Designing a minibinder for a MEDS domain-containing protein from Mycolicibacter nonchromogenicus

Target sequence: MAERYAAAAVAAVADGFSGLRIVVDVTPVVRTPAQRDAQAALEFLGDRRISTLPVAAMCGYNVAELGDAAAGLVCLHPAAGPSSLPFQLYAQPAGRNAIALAGNLDAAGEPLLLTTLQRILPLLRHDTLEIDARELEFVGHRQLCLLDHCCAAHGRKALLRSDQAVVHRLVNLLGLANVRVETTPCRL

Starting binder sequence: MKWLDVTILANLDDGGIDVEIRPSDDDDDDFPRRGRRFSALLFLSDEDFRDIADRLFDRARRAAR

A model of the two together, with the target as the first chain:
């Protein structure tokens, strides 16, 4: 996927275009659980490469066919519509194992959170997962414990970047072995 | 600046994939939106997908007549 987009983008630039805008119907390759696992890996790993290319990509999912199963793929994108997802969790263009986390981590989204973490944590190259949580609206204590448990199971440590005092207090109170929180760095 | 717009239609009757390629008529600063180059689109049918993709790529420029 990303390799074909890179080749097409190079050709488009050579022909005098600024880049390539792609809309693709992904439904045919995500109909089974195994296909969805494979596609999630491709989208998560490919997002970082696409972010450095003159490419914009929109992945389409037929929710009449896929139902709730589409959420685990849609949440890996920095933008999605029209839909209401509990949260988004997607790769960042820079940094080591950098991701962003946006929206609400609560009991309603816990199955999605578990599925998503099980898909992406094995893909990471480094021990530490850096999480930009500036757009995180809410996180419950059980979901922080779930993040800690998943990190432990995959040999990872998570560093949350959040300026919310309540997030700092929760992480400190829970005494999590594999989850730390820091304020967003400020450079003068 | 002109983007090359590509729509990849899923047509699996014989395992083929339909591709539609168009140059943009104008610069569209809304795509990629807000500096985000990776997004998801939800749709309900193949016709719905085509309609949404056509609107996203501004199948026809908004008439300025």
């Amino acid at each position: 996927m990303a390799e074909r987009y890179a080749a097409a983008a190079v050709a488009a630039v050579a022909d005098g275009f600024s880049g390539l805008r792609i809309v693709v119907d992904v439904t045919p390759v995500v109909r089974t659980p195994a296909q969805r696992d494979a596609q999630a890996a491709l989208e998560f790993l490919g997002d970082r490469r696409i972010s450095t290319l003159p490419v914009a990509a929109m992945c389409g999912y037929n929710v009449a066919e896929l139902g709730d199963a589409a959420a685990g793929l849609v949440c890996l994108h920095p933008a999605a519509g029209p839909s209401s997802l509990p949260f988004q969790l997607y790769a960042q263009p820079a940094g080591r194992n950098a991701i962003a986390l946006a929206g609400n981590l609560d009991a309603a989204g816990e199955p999605l959170l578990l599925t998503t973490l099980q898909r992406i944590l094995p893909l990471l190259r480094h021990d530490t997962l850096e999480i930009d949580a500036r757009e995180l609206e809410f996180v419950g204590h059980r979901q922080l414990c779930l993040l800690d448990h998943c990190c432990a199971a995959h040999g990872r440590k998570a560093l949350l970047r959040s300026d919310q005092a309540v997030v700092h207090r929760l992480v400190n109170l829970l005494g999590l072995a594999n989850v730390r929180v820091e304020t967003t760095p400020c450079r003068l | 600046m002109k983007w090359l717009d590509v729509t990849i239609l899923a047509n699996l009757d014989d395992g083929g994939i339909d591709v539609e390629i168009r140059p943009s008529d104008d610069d569209d600063d809304d795509f990629p939106r807000r500096g985000r180059r990776f997004s998801a689109l939800l749709f309900l049918s193949d016709e719905d997908f085509r309609d949404i993709a056509d609107r996203l790529f501004d199948r026809a420029r908004r008439a300025a007549r």

All structures and binding changes here are computed, not measured, and reflect how a predictive model rates each variant's interface.

Round 1. Problem: What happens when the starting binder takes the loop mutation L12M? Solution: It ranks about the same. The model cannot place either version on the target with confidence, so this exchange of hydrophobic side chains has no contacts to interpret. The starting design remains the running best.

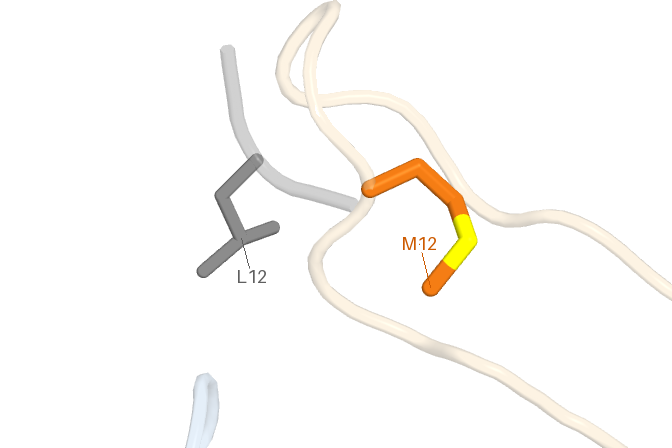
L12M with the old binder overlaid on the new pose, old side chain gray and new orange; target residues, blue in these close-ups, are too distant to appear. Throughout, dashed lines are the polar contacts of just the one model drawn; the text follows the consensus of the predictions, so the two can differ.

Round 2. Problem: How does the binder fare with R36Y/L44R, both in loops? Solution: It ranks better and becomes the running best. A credible pose now emerges, in which Y36 grazes target I50, V55 and A56, and R44 rests against target V63. An aromatic ring may suit that nonpolar patch better than a charge, but either mutation could be responsible.

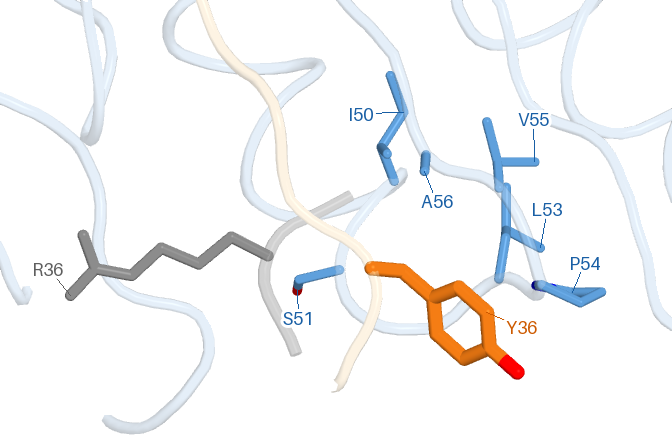
R36Y near target I50, V55 and A56, with the old binder overlaid on the new pose.

Round 3. Problem: What does A10E/F38H/L41I do to the binder's first and third strands? Solution: Predicted affinity rises, and all three mutations carry forward. E10 keeps alanine's contact with target P28 and adds a salt bridge to target R31. F38 lay against the acidic target residues E43 and D47, to which its ring cannot donate a hydrogen bond; H38 hydrogen-bonds to both and to target H77. I41 retains the packing on target M58 and the backbone bonds to C59 and Y61, but loses G60. Better polar pairing is a plausible cause, though no mutation is tested alone.

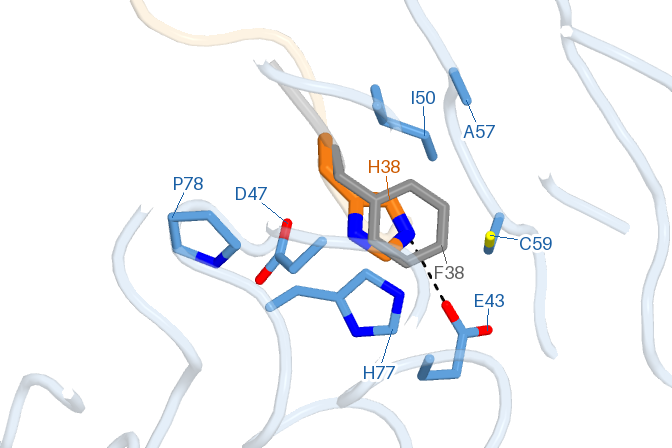
F38H among target E43, D47, I50, H77 and P78.

Round 4. Problem: How does the first strand respond to L4N/V6I? Solution: The variant ranks worse and is dropped. L4 packed against target A12, F17 and L20, and together with V6 made backbone hydrogen bonds to target G19, R21 and V23. Neither new residue keeps a lasting contact, the pose shifts, and binder residues 1 to 3 lose contacts too. Polar asparagine probably fits the hydrophobic site poorly, although the bulkier isoleucine may contribute.

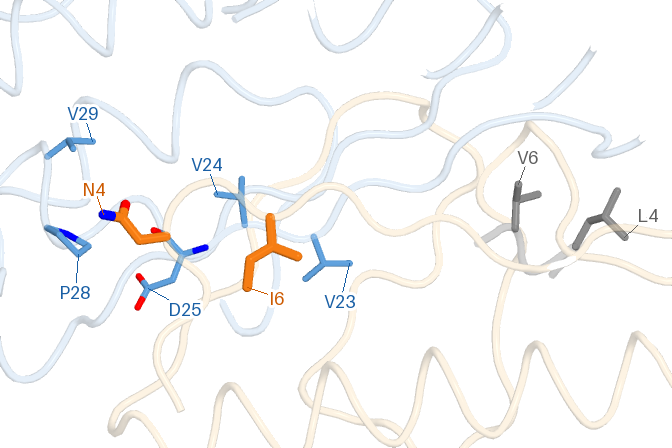
L4N/V6I with the old binder overlaid on the new pose, showing target V23, V24, D25, P28 and V29.

Round 5. Problem: What follows from D28S, in an acidic binder loop? Solution: Predicted affinity rises sharply, making this the running best. D28 only brushed target R21, whereas S28 reaches it with a backbone hydrogen bond. Binder D26 also gains a salt bridge to R21, and binder I8 now packs on target Y5. Removing one charge from a crowded run of aspartates may let the loop settle around the arginine.

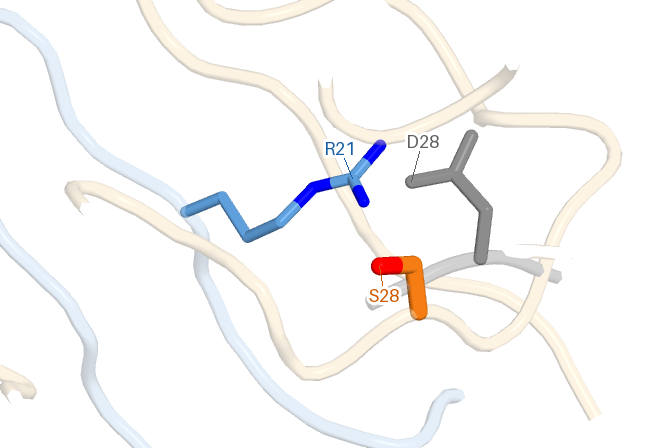
D28S beside target R21.

Round 6. Problem: What is the effect of R33L/D51A, in a binder loop and the helix? Solution: The pair is predicted to destabilize the complex and is set aside. L33 adds target A80 to the A79 contact that arginine made, while position 51 has no persistent contact in either form. However, binder S28 loses its bond to target R21, and binder F31 leaves target I22. The extra nonpolar contact may not make up for a disturbed loop.

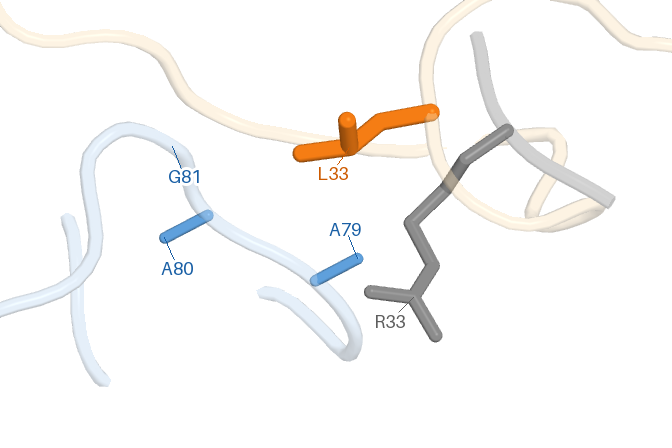
R33L beside target A79, A80 and G81.

Round 7. Problem: How does the third strand take S39N? Solution: The design ranks far worse, so serine stays. N39 preserves the backbone bonds to target A57 and C59 and the packing on M58 and A79, but loses serine's hydrogen bond to the A79 backbone. The bond from binder S28 to target R21 also disappears. The site appears to need a short hydroxyl side chain, whose geometry the longer amide cannot copy.

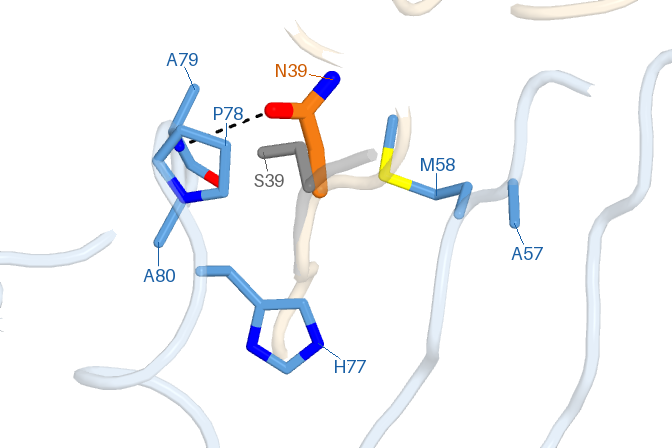
S39N near target A57, M58 and A79.

Round 8. Problem: What comes of P32S/R33L/L42V, spanning a binder loop and the third strand? Solution: Predicted affinity falls, and the running best stands. P32 packed on target A57 and M58, while S32 holds neither. L33 trades target A79 for M58 and A80, and V42 still touches target V63 and V74. Losing proline's rigid, nonpolar ring could loosen the loop, but this round cannot separate the three effects.

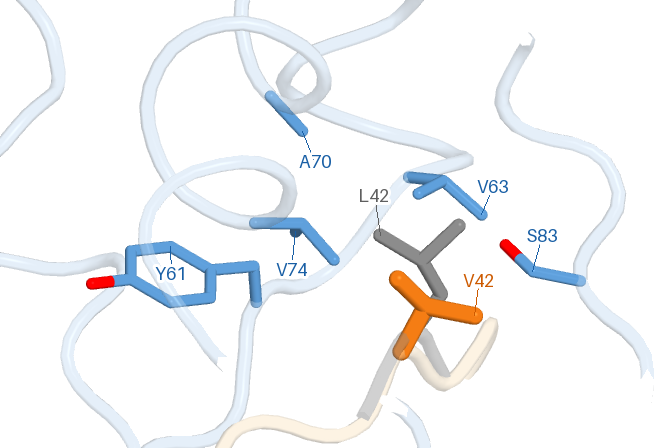
L42V near target Y61, V63 and V74.

Round 9. Problem: Where do the aromatic mutations L4Y/R44F/F49W leave the binder? Solution: It ranks far worse, and none is kept. The model no longer finds a reliable pose. Previously L4 sat against target A12, F17 and L20, R44 against V63, and the helix residue F49 against V23, V24 and D25. Larger rings at 4 or 49 may overfill these sites, though the cause is unresolved.

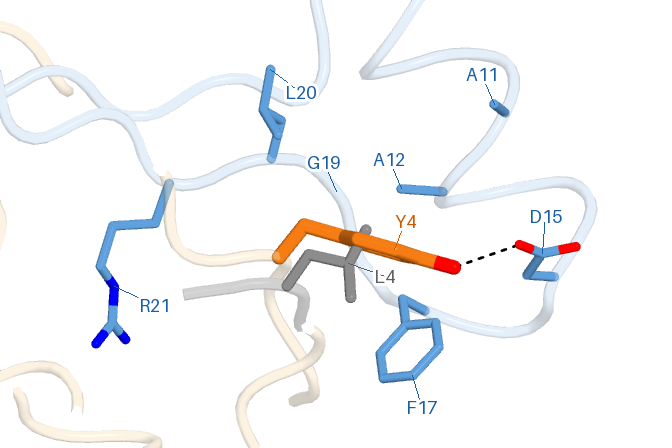
L4Y near target A12, F17 and L20.

Round 10. Problem: What happens when M1R/P32S/R33L alters the binder's N-terminus and a loop? Solution: The variant ranks worse and is discarded. R1 skims target G16, F17 and S18, where methionine skimmed only S18. L33 touches target A79 and A80, but S32 replaces proline's packing on A57 and M58 with a faint M58 contact. This echoes round 8, without isolating the loss of proline.

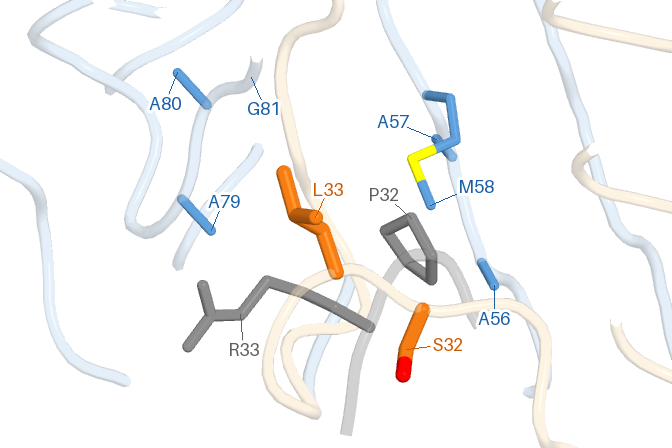
P32S/R33L near target A57, M58, A79 and A80.

Round 11. Problem: What does L42V do on its own? Solution: It is predicted to destabilize the complex, so leucine remains. L42 spans target V63 and V74, whereas V42 here reaches only V63. Binder I8 also loses target Y5, as in round 8. Leucine's length probably fills this hydrophobic patch better, even though valine can touch V74 in some variants.

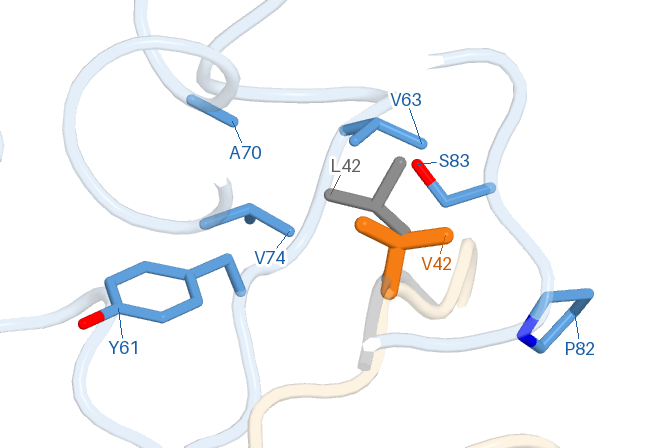
L42V with target V63, A70 and V74.

Round 12. Problem: How does the binder fare with L4Y/D26E/F43Y? Solution: Predicted affinity falls steeply, and the running best is unchanged. With no trustworthy pose, the model cannot confirm L4's former packing, D26's salt bridge to target R21, or F43's fit against target D25, G60, Y61 and N62. Both L4Y variants lose their pose, which casts suspicion on tyrosine there, but each carries other mutations.

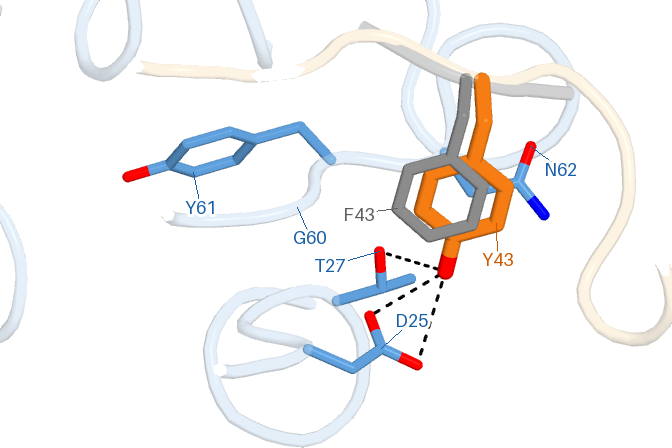
F43Y near target D25, G60, Y61 and N62.

Round 13. Problem: What is the result of I8N/I41L, in the first and third strands? Solution: It ranks worse and goes no further. L41 makes the same contacts as I41. N8 gains a side-chain hydrogen bond to the backbone of target D25, but loses isoleucine's packing on Y5 and its backbone pairing with V23 and D25. Binder E10 also loses its salt bridge to target R31. The contacts point toward I8N, since asparagine favors strands less than isoleucine does.

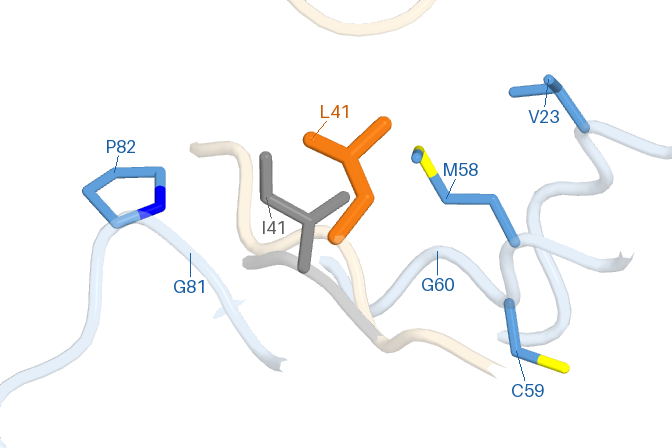
I41L near target M58, C59 and G60.

Round 14. Problem: What does M1R do alone? Solution: Predicted affinity falls, so methionine is retained. R1 again makes only glancing contact with target G16, F17 and S18, compared with S18 for methionine. Farther away, binder I8, S28 and P32 lose contacts with target Y5, R21 and A57, respectively. The local contacts do not explain the decline.

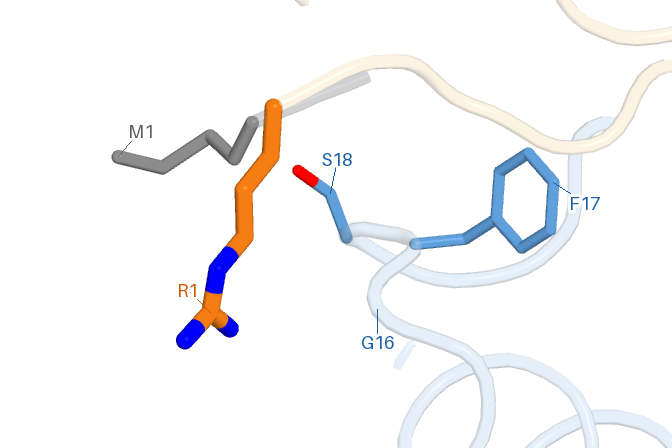
M1R beside target G16, F17 and S18.

Round 15. Problem: What happens when a binder loop mutation joins L42V to give R34G/L42V? Solution: The pair ranks far worse and is not adopted. V42 again misses target V74, while neither R34 nor G34 has a stable target contact. Because L42V alone costs less, R34G seems to add a penalty, perhaps by making the loop too flexible.

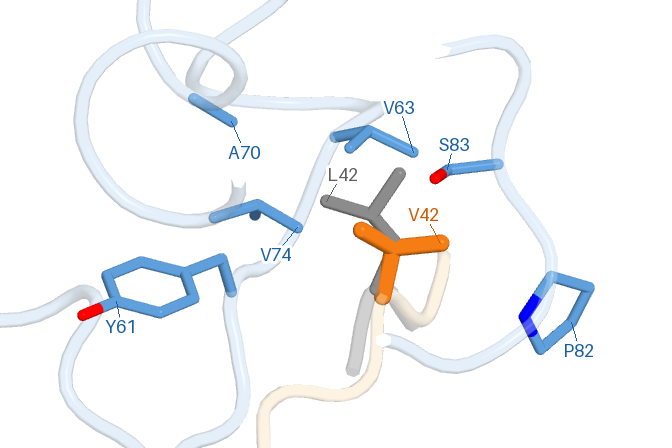
L42V near target V63, V74 and S83.

Round 16. Problem: How do the charged mutations W3D/V6R/F43R affect the binder? Solution: They are predicted to destabilize the complex severely and are dropped. No dependable pose remains. W3 had covered target S18 through R21, V6 had packed on I22, and F43 had rested on D25 and G60 through N62. Charges probably substitute poorly for this nonpolar packing, even with acidic D25 available to R43.

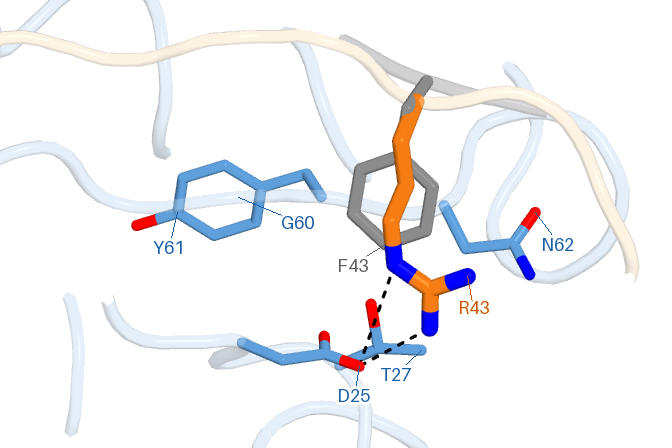
F43R near target D25, G60, Y61 and N62.

Round 17. Problem: What does M1R/R33L do with P32 left in place? Solution: It ranks worse, leaving the running best unchanged. R1 gains a backbone hydrogen bond to target S18, and L33 extends from A79 to M58 and A80. Meanwhile binder P32 loses target A57 and M58, suggesting that leucine displaces it. Since M1R also ranks worse alone, R33L's share is uncertain.

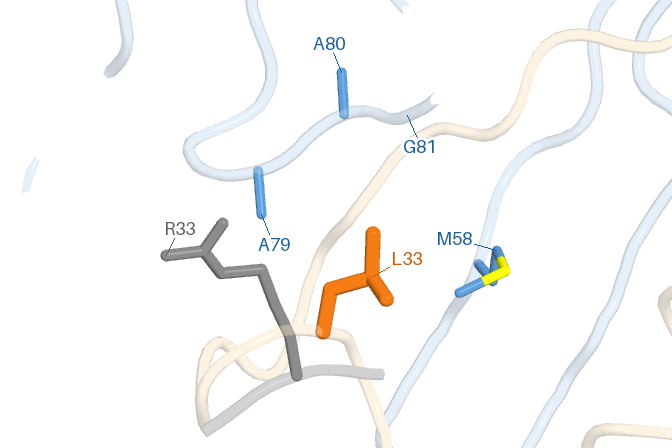
R33L near target M58, A79 and A80.

The overall best is the round 5 design, carrying A10E/D28S/R36Y/F38H/L41I/L44R. It ranks far better than the start and has a confidently predicted interface.

Final binder sequence: MKWLDVTILENLDDGGIDVEIRPSDDDSDDFPRRGYRHSAILFRSDEDFRDIADRLFDRARRAAR

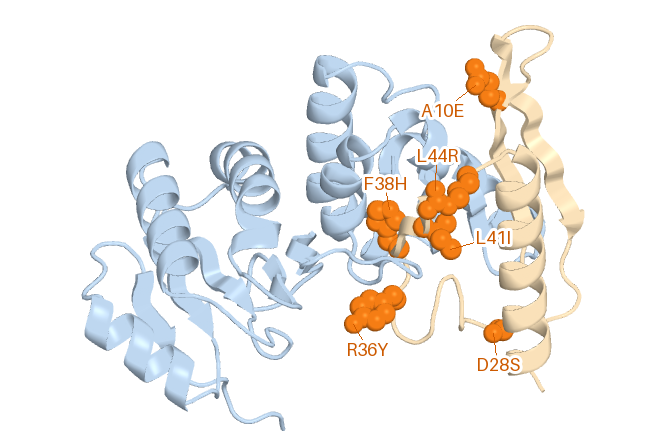
The final complex, with the target pale blue, the binder pale orange and the mutated side chains as orange spheres.

The predictions favor a binder that pairs backbones with two target stretches: its first strand along G19 to D25, and its third along A57 to V63. Nonpolar side chains accompany this pairing, with binder L4 against target A12, F17 and L20, I8 against Y5 and V24, L42 against V63 and V74, and F43 against G60 to N62. Binder W3, V6, P32 and F49 add further packing.

The favored polar contacts are specific. The clearest single-mutation evidence supports serine at binder 28, beside target R21, and at 39, bonded to the target A79 backbone. The best design also places histidine at 38 against target E43 and D47, and acids at 10 and 26 against target R31 and R21.

The predictions disfavor asparagine at binder 39, valine at 42 and arginine at 1. Combined mutations also argue, less directly, against polar or charged replacements at the nonpolar strand positions, tyrosine at 4, and serine, leucine or glycine at 32, 33 and 34, respectively.